User: A leucine on one helix of the target, an antitoxin VbhA domain-containing protein from Sphingobium, lies against both chains of this antibody Fv. What surrounds it?

Target: MSMSDPMKFASQASEMSDREIFDSIHAVGSGENDRDFNTAIFDEAQLRGMLSASEVDAIMASDRSAD

Starting Fv: VH: QVQLVQSGAEVKKPGSSVKVSCKASGYTDSYTSIEWVRQAPGQGLEWMGIILFHSGVTDYNQRFKGRVTITADESTSTAYMELSSLRSEDTAVYYCARGPDGSQAVLGLWGQGTLVTVSS VL: DIVMTQTPLSLSVTPGQPASISCRSSQSLLRVDGNTKLHWYLQKPGQSPQLLIYEVSNRFSGVPDRFSGSGSGTDFTLKISRVEAEDVGVYYCMQTGELPKTFGQGTKLEIK

In silico complex, binder last:
């Protein structure tokens, strides 16, 4: 078996460009993305200094991927 | 009202390890991050790394080459920085810091600092 | 790593006179969100650093309006319009455009 989905997504996010991360954040609410993928994107954005903690809280509250 | 309160000063021998704590008192949201910065006597500031409380994800300044480990205990709102294989050059004040709401990337709130002295 | 270079490393100012501190980055700090990731800190004697200016020109809460920041790309300036005794300390620029976060060497401000 390949590595687990959270580790796969974390590795994927670390390799994405700043533009790709930025666009992925702004696509939250579409309902298409896996919750673990969205978490990896938010963590990567936070590490890169793209988001404040309050922005992360607001985005995660609106995330619908786990429906 | 949020404060970052660090553990007390330590005197260590070369080759040992030190673990400094940083407790966030007052209100703290679940997506808090804590960063560590050190300052050798009479020197500038050096960023060491970050931890995200939510996920436990860390990133480290490569110049420490795996000697630094940052952990967090979300239930107590406490972050820890452990530096191993201590050398005299590691004598410094170690700060924890976080961003204020709305500006997390910018280290708006700092702990009081913890002096670690490494001497034989 | 992005290298941050401050000039001067030390300056001595008569109270009431202006001061100007320069910071240069080894690469552009403009990021995809349209913000420039350059910030200024003051470390007063015996204290932890405190944030003054974030993202080039935004004063942090409680910072007097005699402090202002400017610049773009790789060249940035912190200005104090009228230096007061409480402004003594070491000023640092810091970039958050890429990890590791890096600081300038510091500029020590003294009253003469």
């Amino acid at each position: 078996m390949s590595m687990s989905d959270p580790m796969k997504f974390a590795s994927q996010a670390s390799e994405m460009s700043d533009r790709e991360i930025f666009d992925s954040i702004h696509a939250v609410g579409s309902g298409e993305n896996d919750r673990d993928f969205n978490t990896a994107i938010f963590d990567e954005a936070q590490l890169r200094g793209m988001l404040s903690a309050s922005e992360v809280d607001a985005i995660m509250a609106s995330d619908r991927s786990a429906d | 009202q949020v404060q970052l309160v660090q553990s007390g000063a330590e005197v260590k021998k070369p080759g040992s390890s030190v673990k400094v704590s940083c407790k966030a008192s007052g209100y703290t949201d679940s997506y808090t991050s804590i960063e560590w910065v050190r300052q050798a006597p009479g020197q500038g500031l050096e960023w060491m790394g970050i931890i995200l409380f939510h996920s436990g994800v860390t990133d480290y300044n490569q110049r420490f080459k795996g000697r630094v480990t940052i952990t967090a205990d979300e239930s107590t709102s406490t972050a820890y920085m452990e530096l191993s294989s201590l050398r005299s050059e590691d004598t410094a004040v170690y700060y924890c810091a976080r961003g204020p709401d709305g500006s997390q990337a910018v280290l708006g709130l700092w702990g009081q600092g913890t002096l670690v002295t490494v001497s034989s | 790593d992005i290298v941050m270079t401050q000039t001067p490393l030390s300056l001595s100012v008569t109270p009431g006179q202006p001061a100007s501190i320069s910071c240069r980055s080894s690469q552009s700090l403009l990021r995809v969100d349209g913000n420039t990731k350059l910030h200024w800190y003051l470390q007063k004697p015996g204290q932890s650093p405190q944030l003054l200016i974030y993202e080039v020109s935004n004063r942090f809460s409680g910072v007097p309006d005699r402090f202002s920041g400017s610049g773009s790309g790789t060249d940035f300036t912190l200005k104090i319009s009228r230096v007061e005794a409480e402004d003594v300390g070491v000023y640092y620029c810091m970039q958050t455009g890429e990890l590791p976060k890096t600081f300038g060497q510091g500029t020590k401000l003294e009253i003469k």

Expert: That is target Leu47, met by VH Ile50, Leu52, Val57 and Asp59 and by VL Leu99. Numbering is sequential along each chain; binder residues carry VH or VL, and the rest are the target's. All structures and outcomes here are computed, so real binding may differ.

User: VH Gly102, in CDR-H3, grazes target Ser52 and Ser54. What does G102R do?

Expert: It is predicted to be tolerated, without displacing the starting design as incumbent. Arginine forms a salt bridge with Asp57 and a hydrogen bond to the Ala53 backbone, but VH Tyr31 loses target Met60, perhaps offsetting the gain.

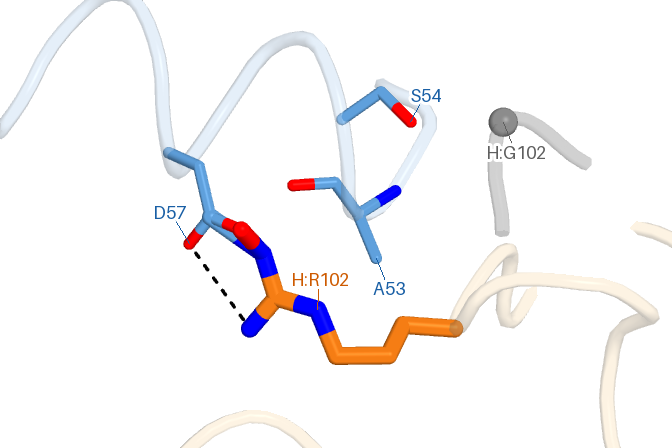
VH G102R near Ala53, Ser54 and Asp57, with the old residue gray, the new orange and target residues blue. Only one of the repeated predictions is pictured each time, with dashes for its possible hydrogen bonds; the description keeps to bonds found in a majority of the models.

User: And VH Q104E with VL V32S? The glutamine skims Gln46 and Leu51 through Ala53; the CDR-L1 valine rests against Asp18, Arg19 and Phe22.

Expert: This mutant ranks worse. It has no reliable pose, and either lost nonpolar packing or added negative charge could be responsible.

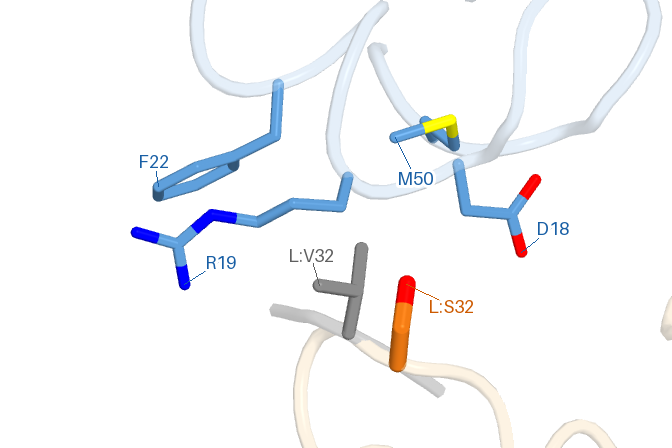
VL V32S beside target Asp18, Arg19 and Phe22.

User: VL Leu99 touches Leu47 from CDR-L3. How does L99W fare?

Expert: It is predicted to impair binding. The complex cannot be placed with confidence; tryptophan may be too bulky here.

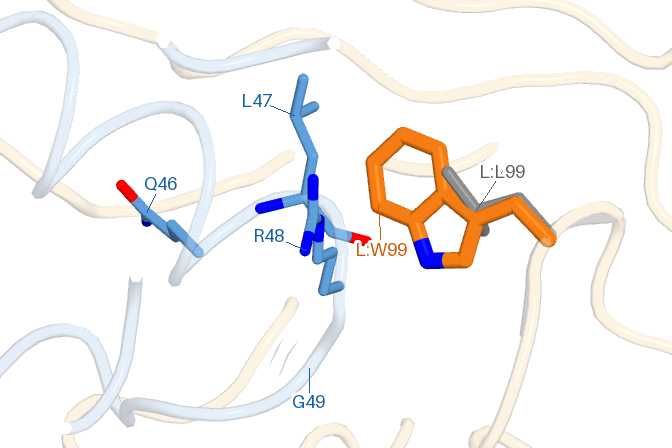
VL L99W with target Gln46 through Gly49.

User: What about VH D29S plus G99Q? The CDR-H1 aspartate lies near the like-charged Asp57, and the CDR-H3 glycine has no lasting contact.

Expert: The pair ranks about level, so the incumbent stays. Serine brushes Ala53 and Asp57, glutamine meets Ser52, and VH Gln104 gains a hydrogen bond to target Glu55. These contacts leave the lack of benefit unexplained.

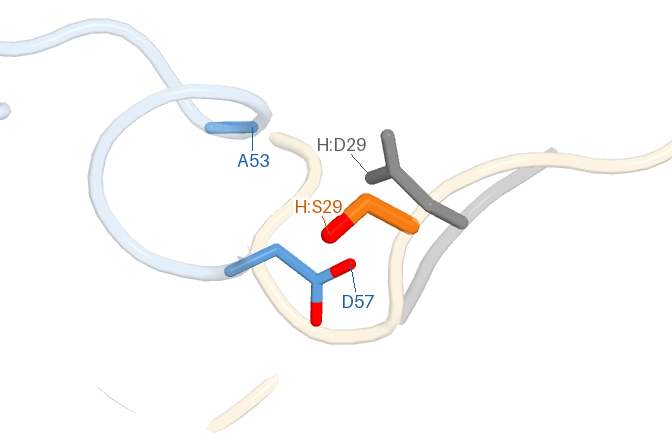
VH D29S near target Ala53 and Asp57.

User: VH Ser103 just reaches target Ser52. What happens with S103L?

Expert: The substitution is computed to be unfavorable. No dependable pose emerges, but leucine might crowd the target's loop.

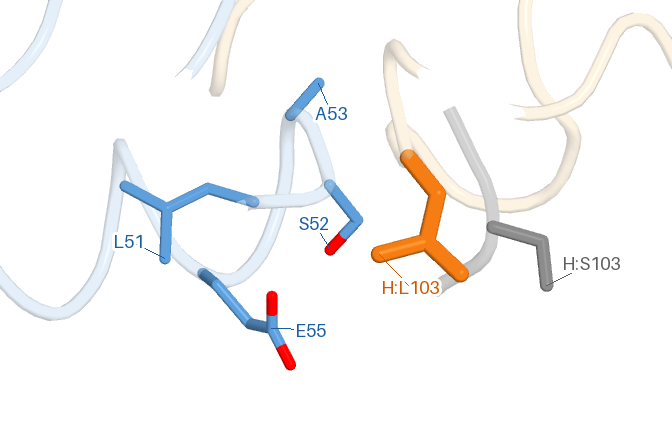
VH S103L with target Leu51, Ser52, Ala53 and Glu55.

User: Suppose VH G99Q comes with VH V57K, replacing the CDR-H2 valine on Leu47?

Expert: That ranks better and becomes the incumbent. Lysine forms a salt bridge with Asp43, while glutamine lies against Ser52 and Ala53, hydrogen bonding to the latter's backbone. VH Ser55 loses its bond to target Asp43, and VL Leu99 leaves target Leu47. Charge pairing plausibly helps, though neither substitution is seen alone.

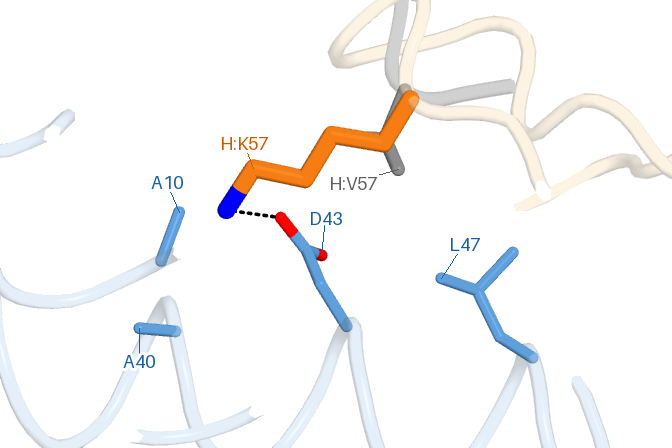
VH V57K among target Ala40, Asp43 and Leu47.

User: VH Leu52 sits across target Asp43, Gln46 and Leu47. What of L52S?

Expert: It is predicted to be severely damaging. The pose becomes uncertain, probably because a small polar serine cannot cover this helix face.

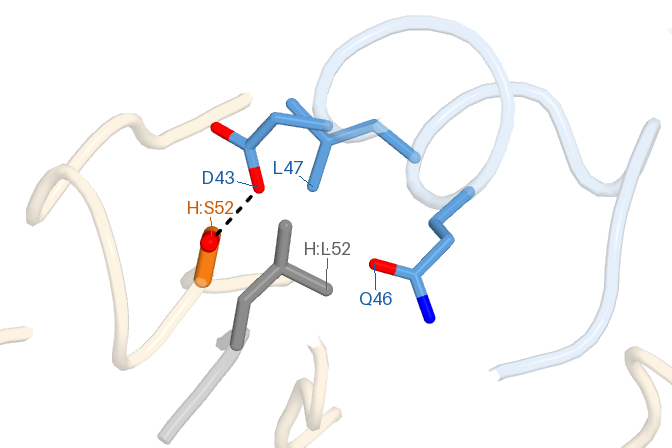
VH L52S facing target Asp43, Gln46 and Leu47.

User: And VH Q99K, at the glutamine contacting Ser52 and Ala53?

Expert: This mutant is expected to be a much weaker binder. Its placement is unresolved; a long, charged side chain may fit poorly against these uncharged residues.

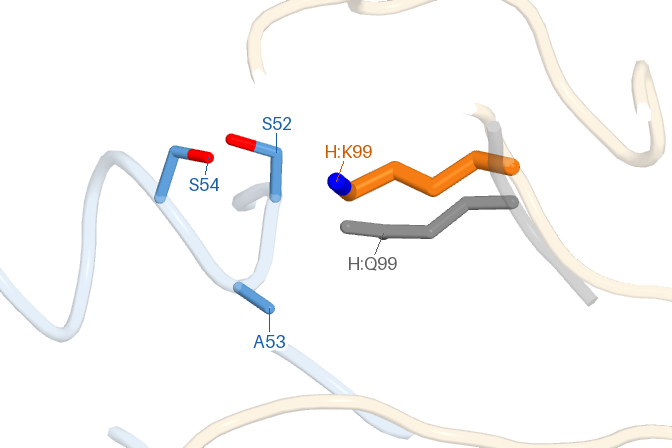
VH Q99K beside target Ser52, Ala53 and Ser54.

User: VL Thr96 makes slight contact with target Arg48. Does T96A matter?

Expert: It ranks worse. Alanine still grazes Arg48, but VH Gln99 loses target Ala53, and VH Lys57 shifts toward target Glu44 and Leu47. The cost may therefore be indirect.

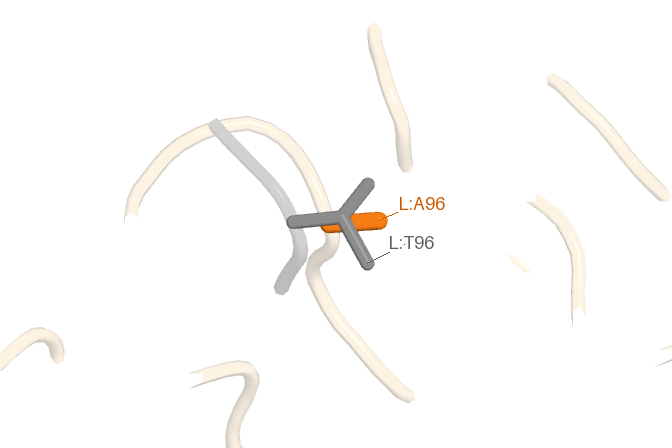
VL T96A, with no target residue close enough to draw.

User: How about VH S55I with VL D33G? The serine now only brushes Asp43, and the aspartate leans on Phe22.

Expert: Together they are computed to be highly unfavorable. No trustworthy pose results. Glycine may give up the Phe22 contact, or isoleucine may crowd CDR-H2.

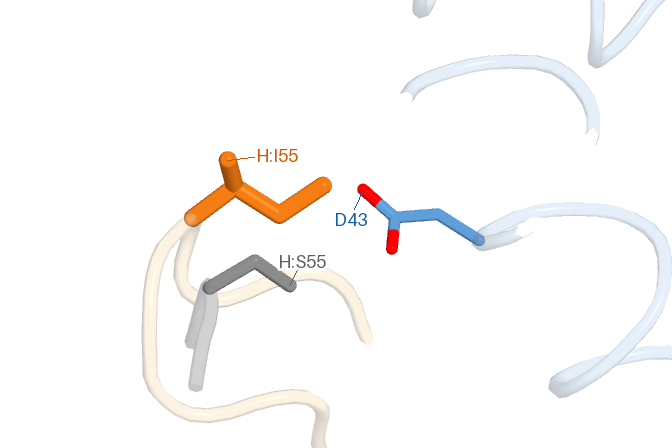
VH S55I next to target Asp43.

User: VL Leu99 now rests on target Arg48. What does L99N do?

Expert: It is predicted to improve binding and is carried forward. Asparagine hydrogen bonds to the Leu47 backbone, and VH His54 gains contact with target Asp43. A compact amide seems to suit this backbone better than nonpolar bulk does.

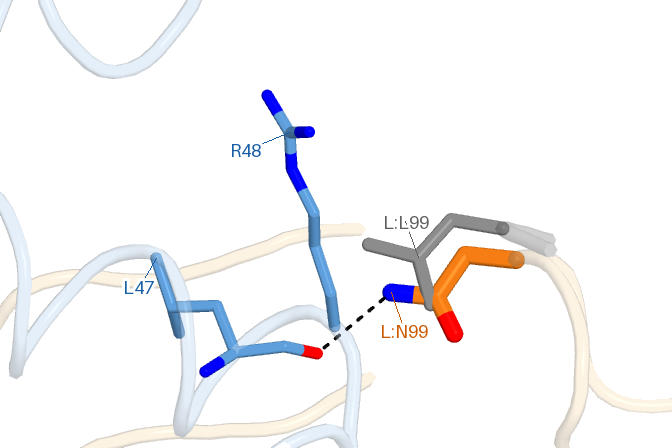
VL L99N beside target Leu47 and Arg48.

User: What if VL N99W replaces that asparagine, while VH S103N changes the serine skimming Ser52?

Expert: The mutant ranks far worse. VH Asn103 touches target Glu55, but tryptophan finds no stable contact. Losing the backbone bond is a plausible cost, though both substitutions may contribute.

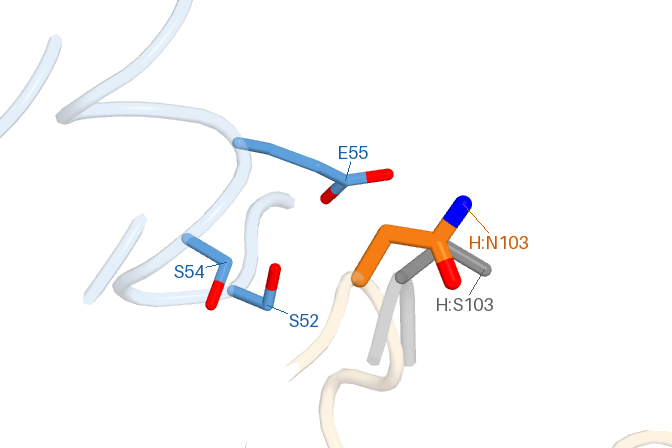
VH S103N near target Ser52, Ser54 and Glu55.

User: And VH Q99T with S103G? The glutamine holds Ser52 and Ala53, and the serine lightly meets Ser52.

Expert: The combination is predicted to be advantageous, making it the incumbent. Threonine keeps the Ser52 contact, glycine's backbone hydrogen bonds to Ser52, and VH Ala105 trades target Gly49 for Leu51. Smaller residues may let the two loops settle together, but the credit cannot be divided.

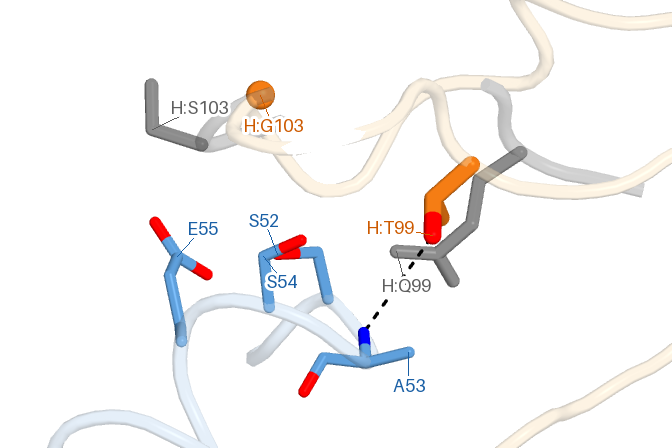
VH Q99T and S103G along target Ser52 through Glu55.

User: VL Val32 covers target Asp18, Arg19 and Phe22, and VL Asp33 shares that phenylalanine. What about V32F with D33K?

Expert: They are predicted to impair binding greatly. Both new residues touch the same partners as before, so the contacts offer no explanation.

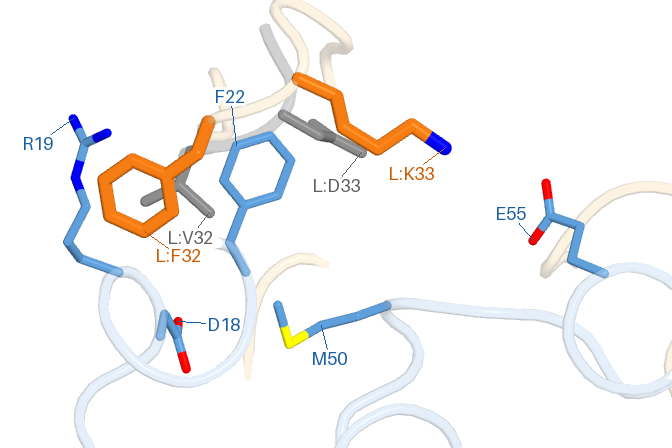
VL V32F and D33K by target Asp18, Arg19 and Phe22.

User: VH Tyr31 lies on target Val56, Asp57 and Met60, its backbone bonding to Gln46, which VH Ser33 grazes. How do Y31N and S33Q fare?

Expert: They rank about the same, and the incumbent stands. Asparagine keeps the backbone bond, touches Ala53 and hydrogen bonds to Asp57; glutamine bonds to Gln46. Polar gains may balance lost aromatic packing.

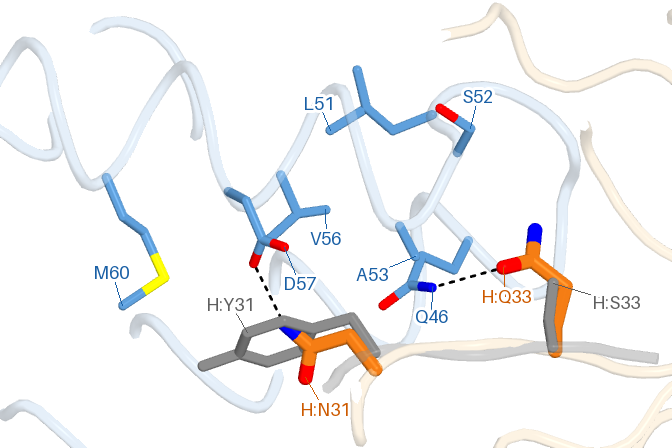
VH Y31N and S33Q with target Gln46, Ala53, Val56, Asp57 and Met60.

User: And VH S33A with K57R, changing the serine near Gln46 and the lysine paired with Asp43?

Expert: These are predicted to be tolerated, but are not kept. Alanine stays at the fringe of Gln46, while arginine spreads over Ala10, Asp43 and Leu47 and pairs with Glu44. One salt bridge may stand in for another.

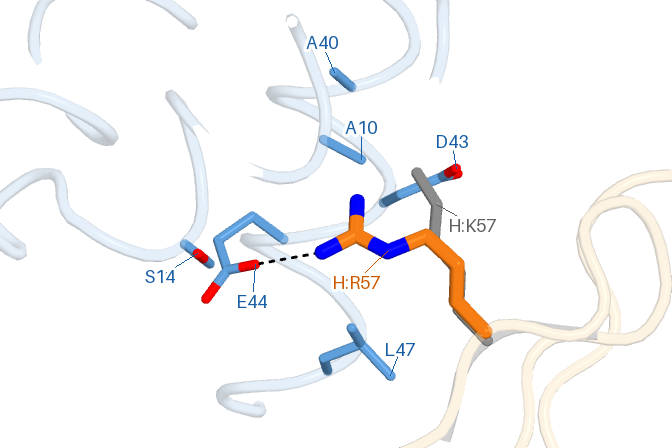
VH K57R among target Ala10, Asp43, Glu44 and Leu47.

User: What about VH S33D at that same serine, plus VL V32I at the valine on Asp18, Arg19 and Phe22?

Expert: A weaker binder is expected. Aspartate hydrogen bonds to Gln46, and isoleucine keeps Arg19 and Phe22 but loses Asp18. The altered fit or extra negative charge against an acidic target could be the cause.

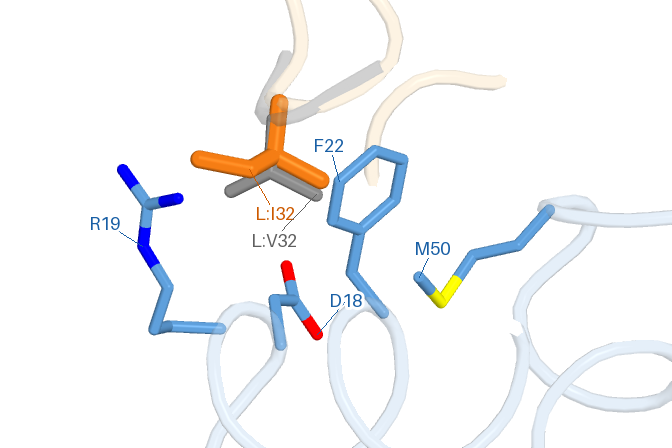
VL V32I beside target Asp18, Arg19 and Phe22.

User: Which design ranks best overall?

Expert: The one with VH V57K, G99T and S103G and VL L99N. It ranks far better than the start, and its predicted interface is confident.

Its sequence: VH: QVQLVQSGAEVKKPGSSVKVSCKASGYTDSYTSIEWVRQAPGQGLEWMGIILFHSGKTDYNQRFKGRVTITADESTSTAYMELSSLRSEDTAVYYCARTPDGGQAVLGLWGQGTLVTVSS VL: DIVMTQTPLSLSVTPGQPASISCRSSQSLLRVDGNTKLHWYLQKPGQSPQLLIYEVSNRFSGVPDRFSGSGSGTDFTLKISRVEAEDVGVYYCMQTGENPKTFGQGTKLEIK

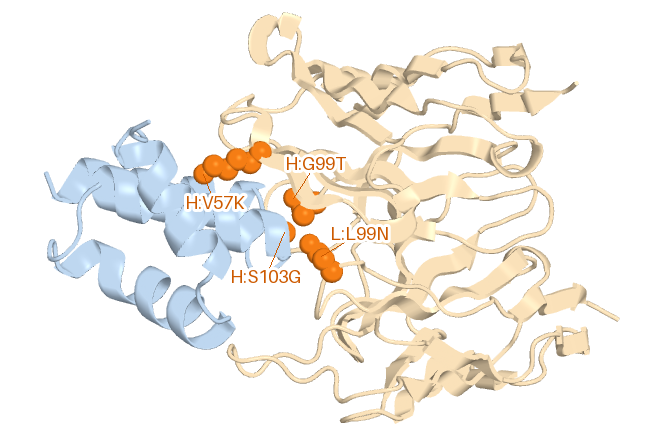
The final complex, with the target pale blue, the binder pale orange and side chains that differ from the start as orange spheres.

User: What does this target want from a binder?

Expert: The predictions favor nonpolar cover for target Leu47 from VH Ile50 and Leu52, with polar partners around it. These include a positive side chain at VH 57 for target Asp43 or Glu44, VH His54 hydrogen bonding to target Asp43, and asparagine at VL 99 for the target's Leu47 backbone.

Along target Leu51 to Ser54, they favor a compact CDR-H3: VH Thr99 and Ala105 supply packing, and VH Gly102 and Gly103 supply backbone hydrogen bonds. VL Val32 and Asp33 are best retained against target Phe22, although that evidence comes from paired substitutions. VH 31 appears more permissive, bonding to target Gln46 through its backbone.

The predictions argue against serine at VH 52, lysine at VH 99, alanine at VL 96, and bulky side chains at VH 103 or VL 99.